# Reading the interface between a nanobody and toxin RelE1

A single tyrosine stands out on a helix of toxin RelE1 from Devosia, among small, greasy and charged neighbours. That helix and the nearby loops form the site our nanobody addresses.

Target sequence: MPHLAYTDQALRDLQRLRAFLLVKNLRAAARAGETILSYLDALETAPEIGRPLDAKRRELVIPFSNGGYVALYEYLPLENLIVVQSIRHQNEISGG

Starting nanobody: QVQLVESGGGLVQAGGSLRLSCAASGFSISSAWSHWYRQAPGKEREWVAAIHWIGGITHYADSVKGRFTISRDNAKNTVYLQMNSLKPEDTAVYYCNVNQYEGGIRIGDYWGQGTQVTVSA

Computed backbone of the complex, before any changes:
Amino acid sequence: MPHLAYTDQALRDLQRLRAFLLVKNLRAAARAGETILSYLDALETAPEIGRPLDAKRRELVIPFSNGGYVALYEYLPLENLIVVQSIRHQNEISGG
Amino acid sequence: QVQLVESGGGLVQAGGSLRLSCAASGFSISSAWSHWYRQAPGKEREWVAAIHWIGGITHYADSVKGRFTISRDNAKNTVYLQMNSLKPEDTAVYYCNVNQYEGGIRIGDYWGQGTQVTVSA
């Protein structure tokens, strides 16, 4: 079972997303956090759950409420490793 | 006390269909990631499909997309795998795996005994 690791960017993304949600709705922030964590944890069990983006990277869509989150990750089977590179709210990238 | 029991396997001709069931007891699947895996003779176990407890969102391995459908019935505490357009390459022992969560943290990892699916040419 591969190990799940996070880049510094991914950790900053998690903190930013948590902070954004707490401003809007405390209950929704808790539920979103649990959902995100359960999806990221599933990568250890099923590394191919995300859709392929290119030769090495995959994109994990994490549905939540009327939107969701997208995690970019790399599965490195020879190193028995999964690296979460970034996490964004689905609407963040469309606004740039 | 936790138990997963798979059923519905058997022998089927290529192009045919089977529906696998995974009945859970001792915990509720309503807060669990549920998965199907399969293992062909002499090969490593491979992931087939997953369903998350929120919204019933499903995911599939590329080799089965469009042919297999994972589903669940919370009232019966049962996970299903509908397998259509079966190919000889789908021949394997199919395993149910359920990961139980609390507060986003995995607290259980349960496996069934498996059910044999054999697809003849």
């Amino acid at each position: 079972m591969p190990h799940l690791a996070y880049t510094d960017q991914a950790l900053r993304d998690l903190q930013r997303l948590r902070a954004f949600l707490l401003v809007k709705n405390l209950r929704a922030a808790a539920r979103a956090g649990e959902t995100i964590l359960s999806y990221l944890d599933a990568l250890e069990t099923a590394p191919e759950i995300g859709r392929p983006l290119d030769a090495k990277r995959r994109e994990l869509v994490i549905p939540f409420s009327n939107g969701g989150y997208v995690a970019l990750y790399e599965y490195l089977p020879l190193e028995n490793l999964i690296v979460v590179q970034s996490i964004r709210h689905q609407n963040e990238i469309s606004g740039g | 006390q936790v138990q997963l029991v798979e059923s519905g396997g058997g022998l089927v001709q290529a192009g045919g269909s089977l529906r696998l069931s995974c009945a859970a007891s001792g915990f509720s699947i309503s807060s669990a990631w549920s998965h199907w895996y399969r293992q062909a003779p002499g090969k490593e176990r491979e992931w087939v499909a997953a369903i998350h407890w929120i919204g019933g969102i499903t995911h599939y391995a590329d080799s089965v997309k469009g042919r297999f459908t994972i589903s669940r019935d919370n009232a019966k505490n049962t996970v299903y795998l509908q397998m259509n357009s079966l190919k000889p390459e789908d021949t394997a022992v199919y395993y149910c795996n359920v990961n139980q969560y609390e507060g986003g943290i995995r607290i259980g990892d349960y496996w069934g005994q498996g059910t044999q699916v054999t697809v003849s040419a």

All structures and effects here come from computation, with no experiment behind them. Numbering is sequential along each chain, not by an antibody scheme. Each variant is compared with the parent, the best design so far.

At the start, the nanobody's CDR1 lays Trp33 against target Ser38, Tyr39, Ala42 and Ile49. CDR2 reaches from the helix to target Pro63, CDR3 faces target Asp41 and Glu44, and framework residues meet target Thr45, Ala46 and Ile49.

## 1. Positions 101 and 104

Would Tyr101Ser with Gly104Met, both in CDR3, make the binder better?

Result: Probably not; it looks far worse. The parent's Tyr101 rests on target Ser38 and Asp41 and hydrogen-bonds to the latter, while Gly104 only grazes the helix. The variant cannot be placed on the target with confidence. Losing the ring or adding bulk could be responsible.

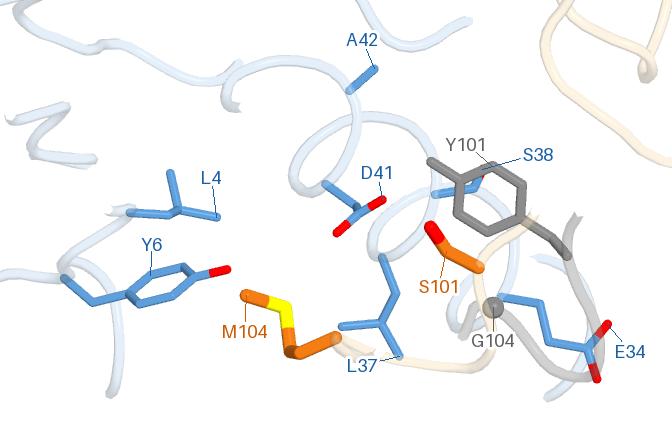
Tyr101Ser and Gly104Met, overlaid on the parent's pose near target Glu34, Leu37, Ser38 and Asp41, with old side chains gray, new ones orange and target residues blue. Here and below, any dashes link polar atoms that lie close in one sampled model; a bond that most other predictions lack is treated as absent in the text.

## 2. Positions 53 and 103

Does Trp53Lys in CDR2, with Gly103Thr in CDR3, make this a better binder?

Result: No, a much worse one is predicted. Trp53 lies against target Ser38, and Gly103 skims target Glu34. Again no reliable pose emerges. A flexible lysine may be a poor substitute for a broad ring, but the two replacements cannot be separated.

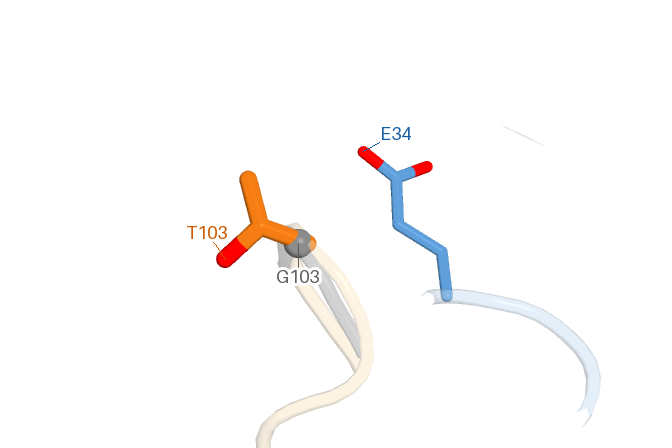
Gly103Thr beside target Glu34.

## 3. Position 103

Does Gly103Asp weaken or strengthen the grip on the target?

Result: Neither; the modelled grip is essentially unchanged. The aspartate brings a negative charge close to target Glu34, which should be unfavorable. Perhaps water screens the repulsion at this edge of the interface. The parent stays.

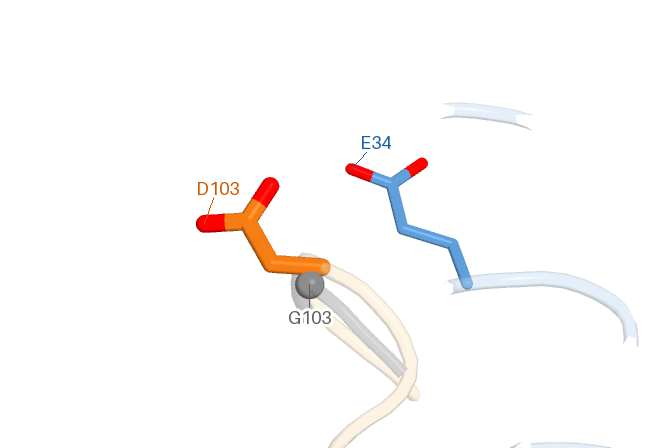
Gly103Asp beside target Glu34.

## 4. Positions 54 and 57

Would a variant with Ile54Glu and Ile57Glu, both in CDR2, outcompete the parent for the target?

Result: Yes, it is predicted to. Ile54 hardly reaches target Thr35, whereas Glu54 hydrogen-bonds to it. Glu57 leans on target Pro63, as the isoleucine did. The new bond is an appealing explanation, though neither replacement is tested alone. This variant becomes the parent.

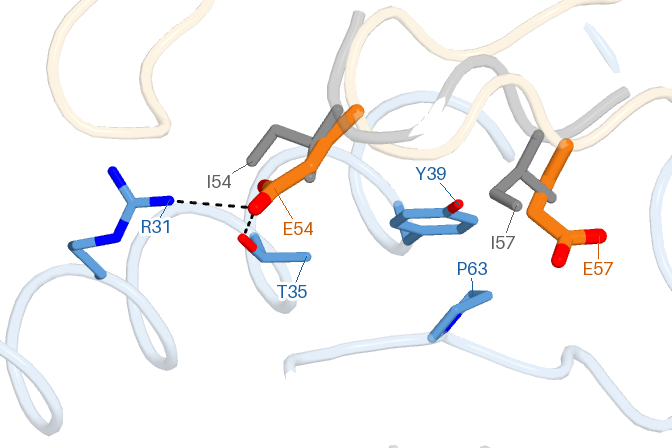
Ile54Glu and Ile57Glu with target Arg31, Thr35, Tyr39 and Pro63.

## 5. Position 57

Does Glu57Ala reduce the binder's affinity?

Result: No, it greatly raises the predicted affinity. Alanine still touches target Pro63, and its neighbours gain contacts: Glu54 settles against target Thr35 and Phe64, and His59 hydrogen-bonds to target Tyr39. Trp33 gives up its hydrogen bond to the backbone of target Ser38.

A proline ring offers a carboxylate no partner, so a small nonpolar side chain plausibly suits it and lets CDR2 seat better. Ala57 is carried forward.

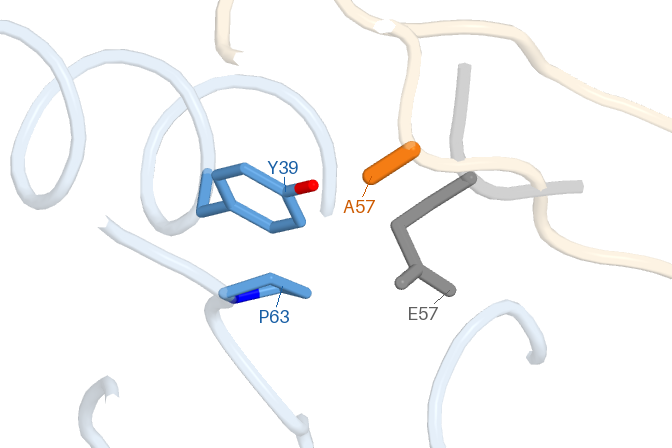
Glu57Ala near target Tyr39 and Pro63.

## 6. Position 104

True or false: the Gly104Val variant binds less tightly than the parent.

Result: True, by prediction. Valine presses on target Glu34 and Leu37, which glycine only brushed, and Trp33 recovers its backbone bond. But Glu54 loses its contacts with target Thr35 and Phe64, along with the salt bridge it makes in the parent to target Arg31. Bulk in CDR3 seems to disturb CDR2.

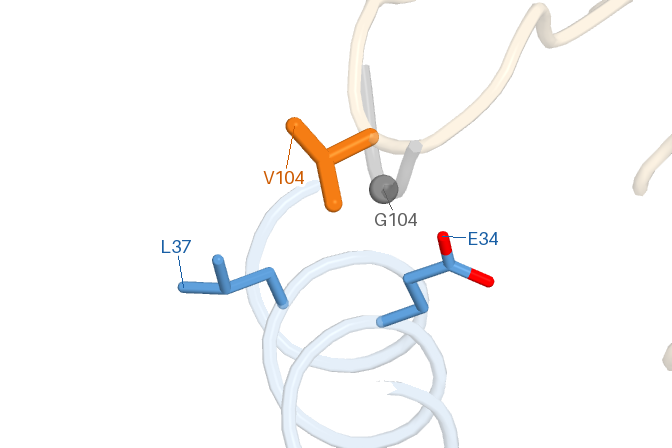
Gly104Val against target Glu34 and Leu37.

## 7. Position 104

Would Gly104Arg make the binder better?

Result: Probably not; it looks worse. Arginine lies along target Leu37 and forms a salt bridge with target Asp41. Yet Glu54 again leaves target Thr35 and Phe64, and Trp33 no longer rests on target Ser38. Two very different side chains give the same outcome, suggesting that this position needs glycine's smallness or flexibility.

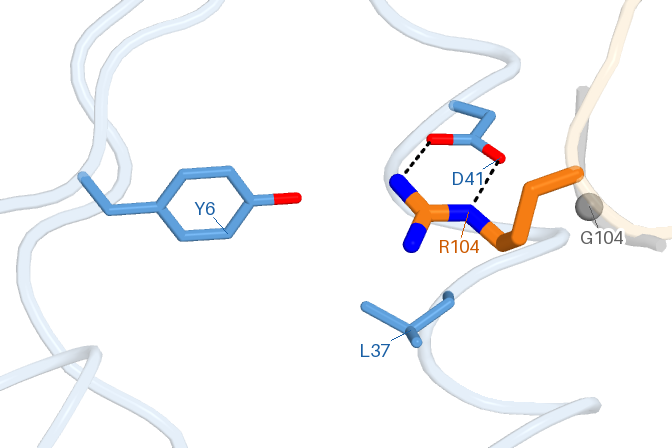
Gly104Arg near target Leu37 and Asp41, with the parent overlaid on the new pose.

## 8. Position 106

Does Arg106Tyr, in CDR3, make this a better binder?

Result: No, the prediction is a worse one. Arg106 forms salt bridges with both target Asp41 and Glu44, while the tyrosine finds no lasting contact. Tyr101 also stops resting on target Asp41. This acidic pair appears to favor a long, positively charged partner.

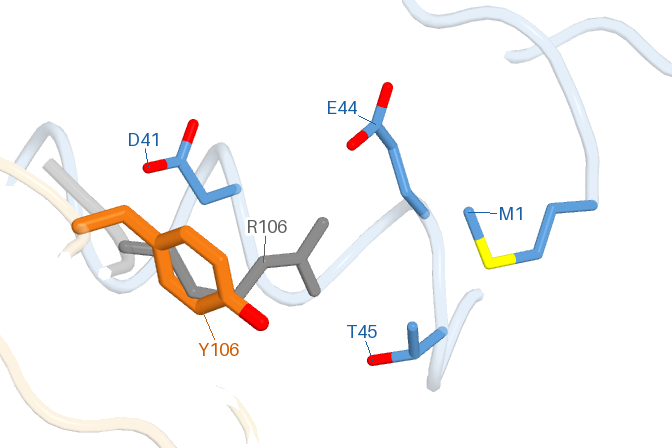
Arg106Tyr near target Asp41, Glu44 and Thr45.

## 9. Position 101

Does Tyr101Arg weaken or strengthen the grip?

Result: It weakens the modelled grip sharply. Arginine still touches target Asp41 and adds a salt bridge to target Glu44, but it loses the tyrosine's contact with target Ser38. In CDR2, Glu54 slips from target Thr35 and Phe64, and Ala57 from target Pro63. Charge apparently cannot replace a flat ring that both covers the helix and hydrogen-bonds to it.

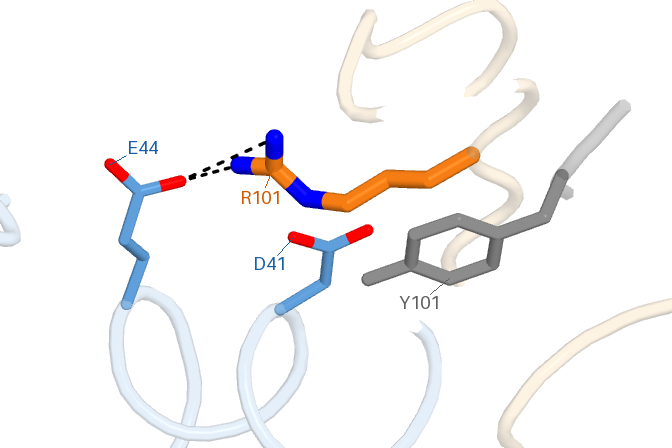
Tyr101Arg with target Asp41 and Glu44, the parent overlaid on the new pose.

## 10. Positions 101 and 104

Would a variant with Tyr101Val and Gly104His outcompete the parent?

Result: No, it is expected to lose by a wide margin. Valine makes no stable contact. His104 takes on something like the tyrosine's role, touching target Leu37 and Ser38 and hydrogen-bonding to target Asp41, but Glu54 comes away from target Thr35 and Phe64. Similar contacts supplied from another position do not seem to compensate.

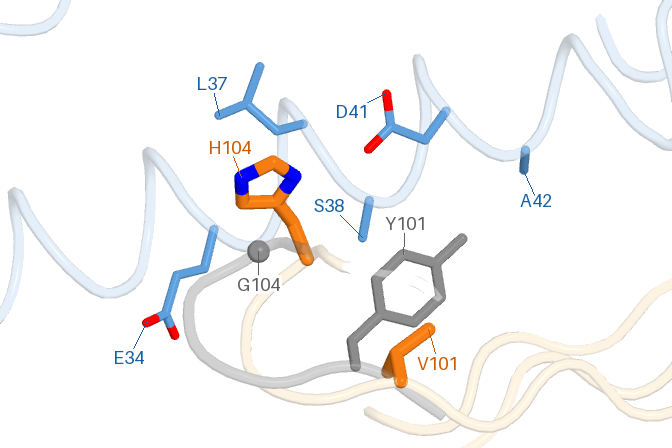
Tyr101Val and Gly104His near target Leu37, Ser38 and Asp41.

## 11. Position 59

Does His59Leu, in CDR2, reduce the binder's affinity?

Result: Yes, the computed affinity falls steeply. His59 touches target Ile49 and Tyr39 and hydrogen-bonds to the tyrosine. Leucine keeps only the contact with target Ile49, and Trp33 loses its own contact there. The likely lesson is that target Tyr39 wants a polar partner, which leucine cannot be.

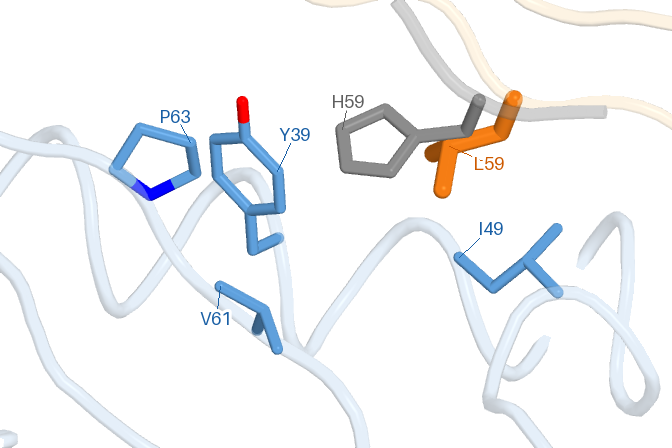
His59Leu near target Tyr39, Ile49 and Pro63.

## 12. Position 103

True or false: the Gly103Arg variant binds less tightly than the parent.

Result: False; predicted binding is roughly equal. Arginine lies against target Glu34 without forming a salt bridge, and contacts elsewhere are both gained and lost. Since neither charge makes a difference here, position 103 probably contributes little. Glycine stays.

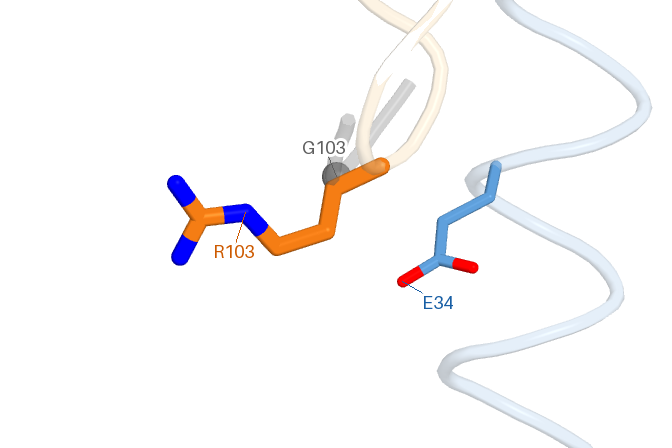
Gly103Arg against target Glu34.

## 13. Positions 50 and 101

Would Ala50Pro in CDR2, together with Tyr101Arg, make the binder better?

Result: Probably not; it looks far worse. Proline meets target Ile49 more fully than alanine did, though Trp33 loses that contact. Arg101 forms salt bridges with both target Asp41 and Glu44, yet Glu54 leaves target Thr35 and Phe64. Tyr101Arg fares badly alone, so we learn only that proline does not rescue it.

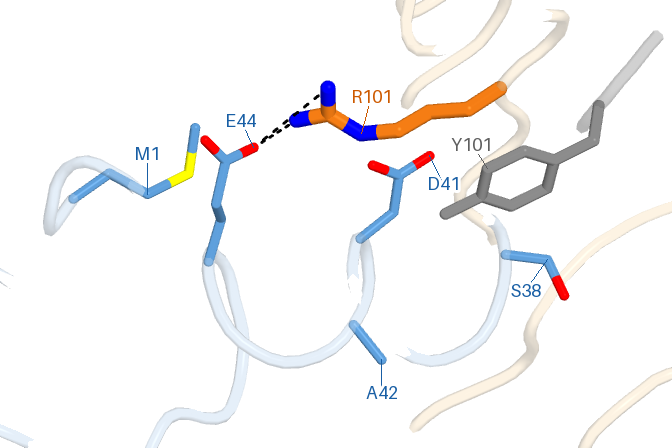
Tyr101Arg near target Ser38, Asp41 and Glu44.

## 14. Positions 53 and 54

Does Trp53Ser with Glu54Val make this a better binder?

Result: No, a far worse one is predicted. Serine loses the tryptophan's hold on target Ser38. Valine gives up target Arg31, Thr35 and Phe64 and merely grazes target Tyr39. Ala57's contact with target Pro63 and His59's hydrogen bond vanish too. Much of CDR2 loosens, though we cannot divide the blame between the replacements.

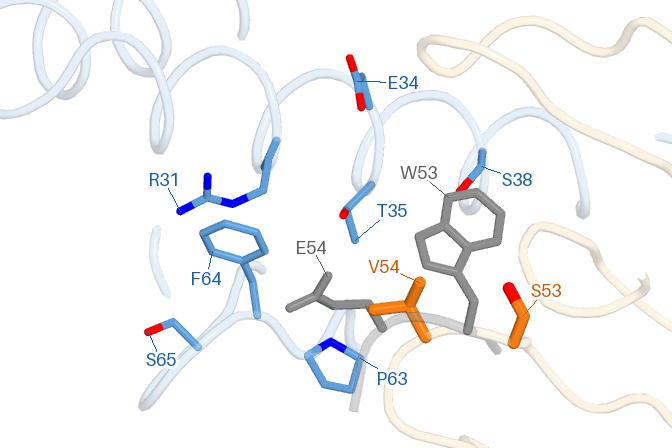
Trp53Ser and Glu54Val near target Arg31, Thr35, Ser38 and Phe64.

## 15. Position 33

Does Trp33Phe, in CDR1, weaken or strengthen the grip?

Result: It strengthens the modelled grip. Phenylalanine keeps the contacts with target Ser38, Tyr39 and Ala42 and gives up target Ile49, while framework Tyr37 gains a hydrogen bond to target Thr45. The smaller ring may fit the helix more comfortably, and the tryptophan's backbone bond is already absent in the parent. Phe33 is carried forward.

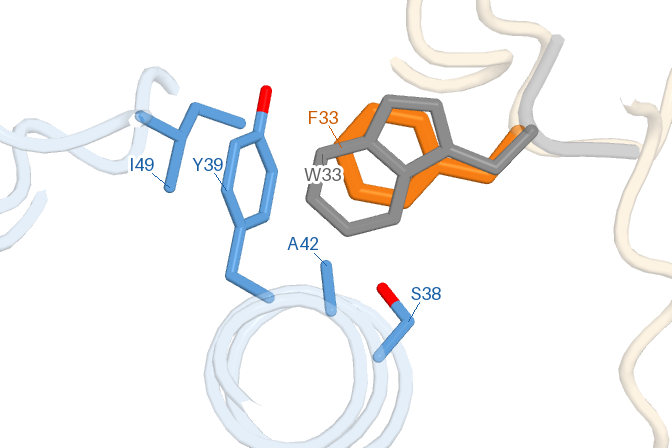
Trp33Phe with target Ser38, Tyr39, Ala42 and Ile49.

## 16. Positions 54 and 106

Would a variant with Glu54Gly and Arg106Asn outcompete the parent?

Result: No, it would plausibly lose, going by the prediction. Glycine keeps none of the glutamate's contacts with target Arg31, Thr35 and Phe64. Asparagine hydrogen-bonds to target Asp41 but replaces neither of the arginine's salt bridges. Charge pairing disappears at both ends of the helix, and either loss may contribute.

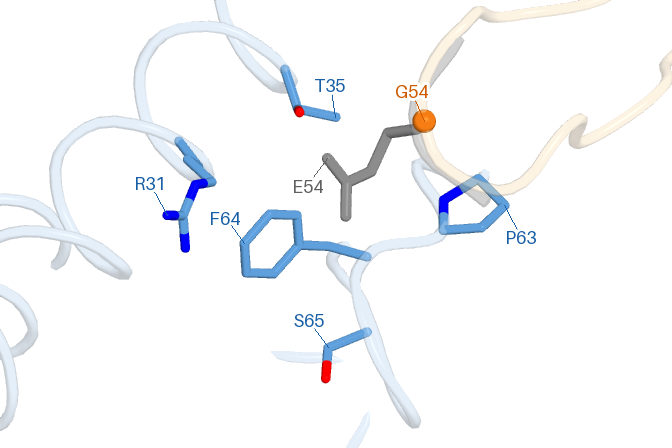
Glu54Gly near target Arg31, Thr35 and Phe64.

## 17. Positions 33 and 106

Does Phe33Leu with Arg106His reduce the binder's affinity?

Result: Yes, the predicted loss is large, and no dependable pose is found. Leucine removes the ring lying on target Ser38, Tyr39 and Ala42. Histidine, shorter than arginine and mostly neutral, is unlikely to span target Asp41 and Glu44. Their separate effects remain unknown.

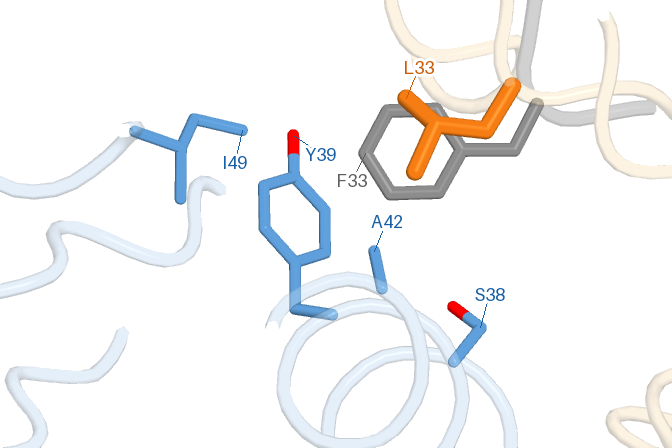
Phe33Leu near target Ser38, Tyr39, Ala42 and Ile49.

## What this target wants

The best design is variant 15, carrying Trp33Phe, Ile54Glu and Ile57Ala relative to the start. It is predicted to bind far better than the starting nanobody, with a confidently modelled interface.

Final nanobody: QVQLVESGGGLVQAGGSLRLSCAASGFSISSAFSHWYRQAPGKEREWVAAIHWEGGATHYADSVKGRFTISRDNAKNTVYLQMNSLKPEDTAVYYCNVNQYEGGIRIGDYWGQGTQVTVSA

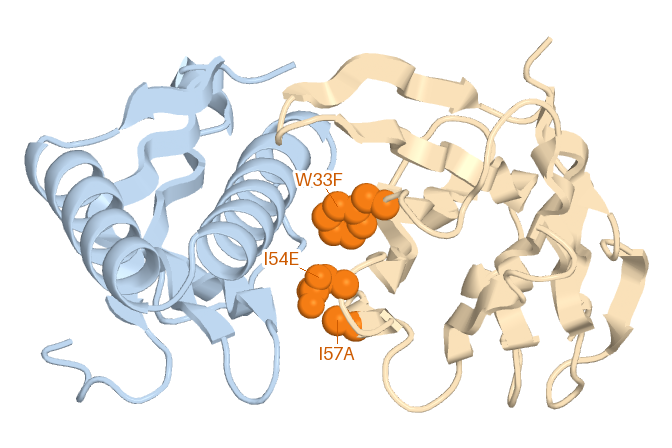
The final complex, with the target pale blue, the binder pale orange and side chains that differ from the start as orange spheres.

The predictions favor aromatic rings over the middle of the target helix: phenylalanine at binder position 33 and tyrosine at 101. Trp53 also sits there, although it is never replaced alone. His59 supplies a hydrogen bond to target Tyr39, and framework Tyr37 and Trp47 cover the stretch from target Thr45 to Ile49.

At the ends of the helix, they favor complementary charges, with Glu54 facing target Arg31 and Arg106 facing target Asp41 and Glu44. They prefer small residues in two places, alanine at 57 against target Pro63 and glycine at 104. Position 103 tolerates either charge.

They disfavor bulk at 104, glutamate at 57, leucine at 59, and giving up Tyr101 or Arg106. A new contact deserves a check of the whole interface, because even an added salt bridge can come with a worse prediction when CDR2 loses its hold.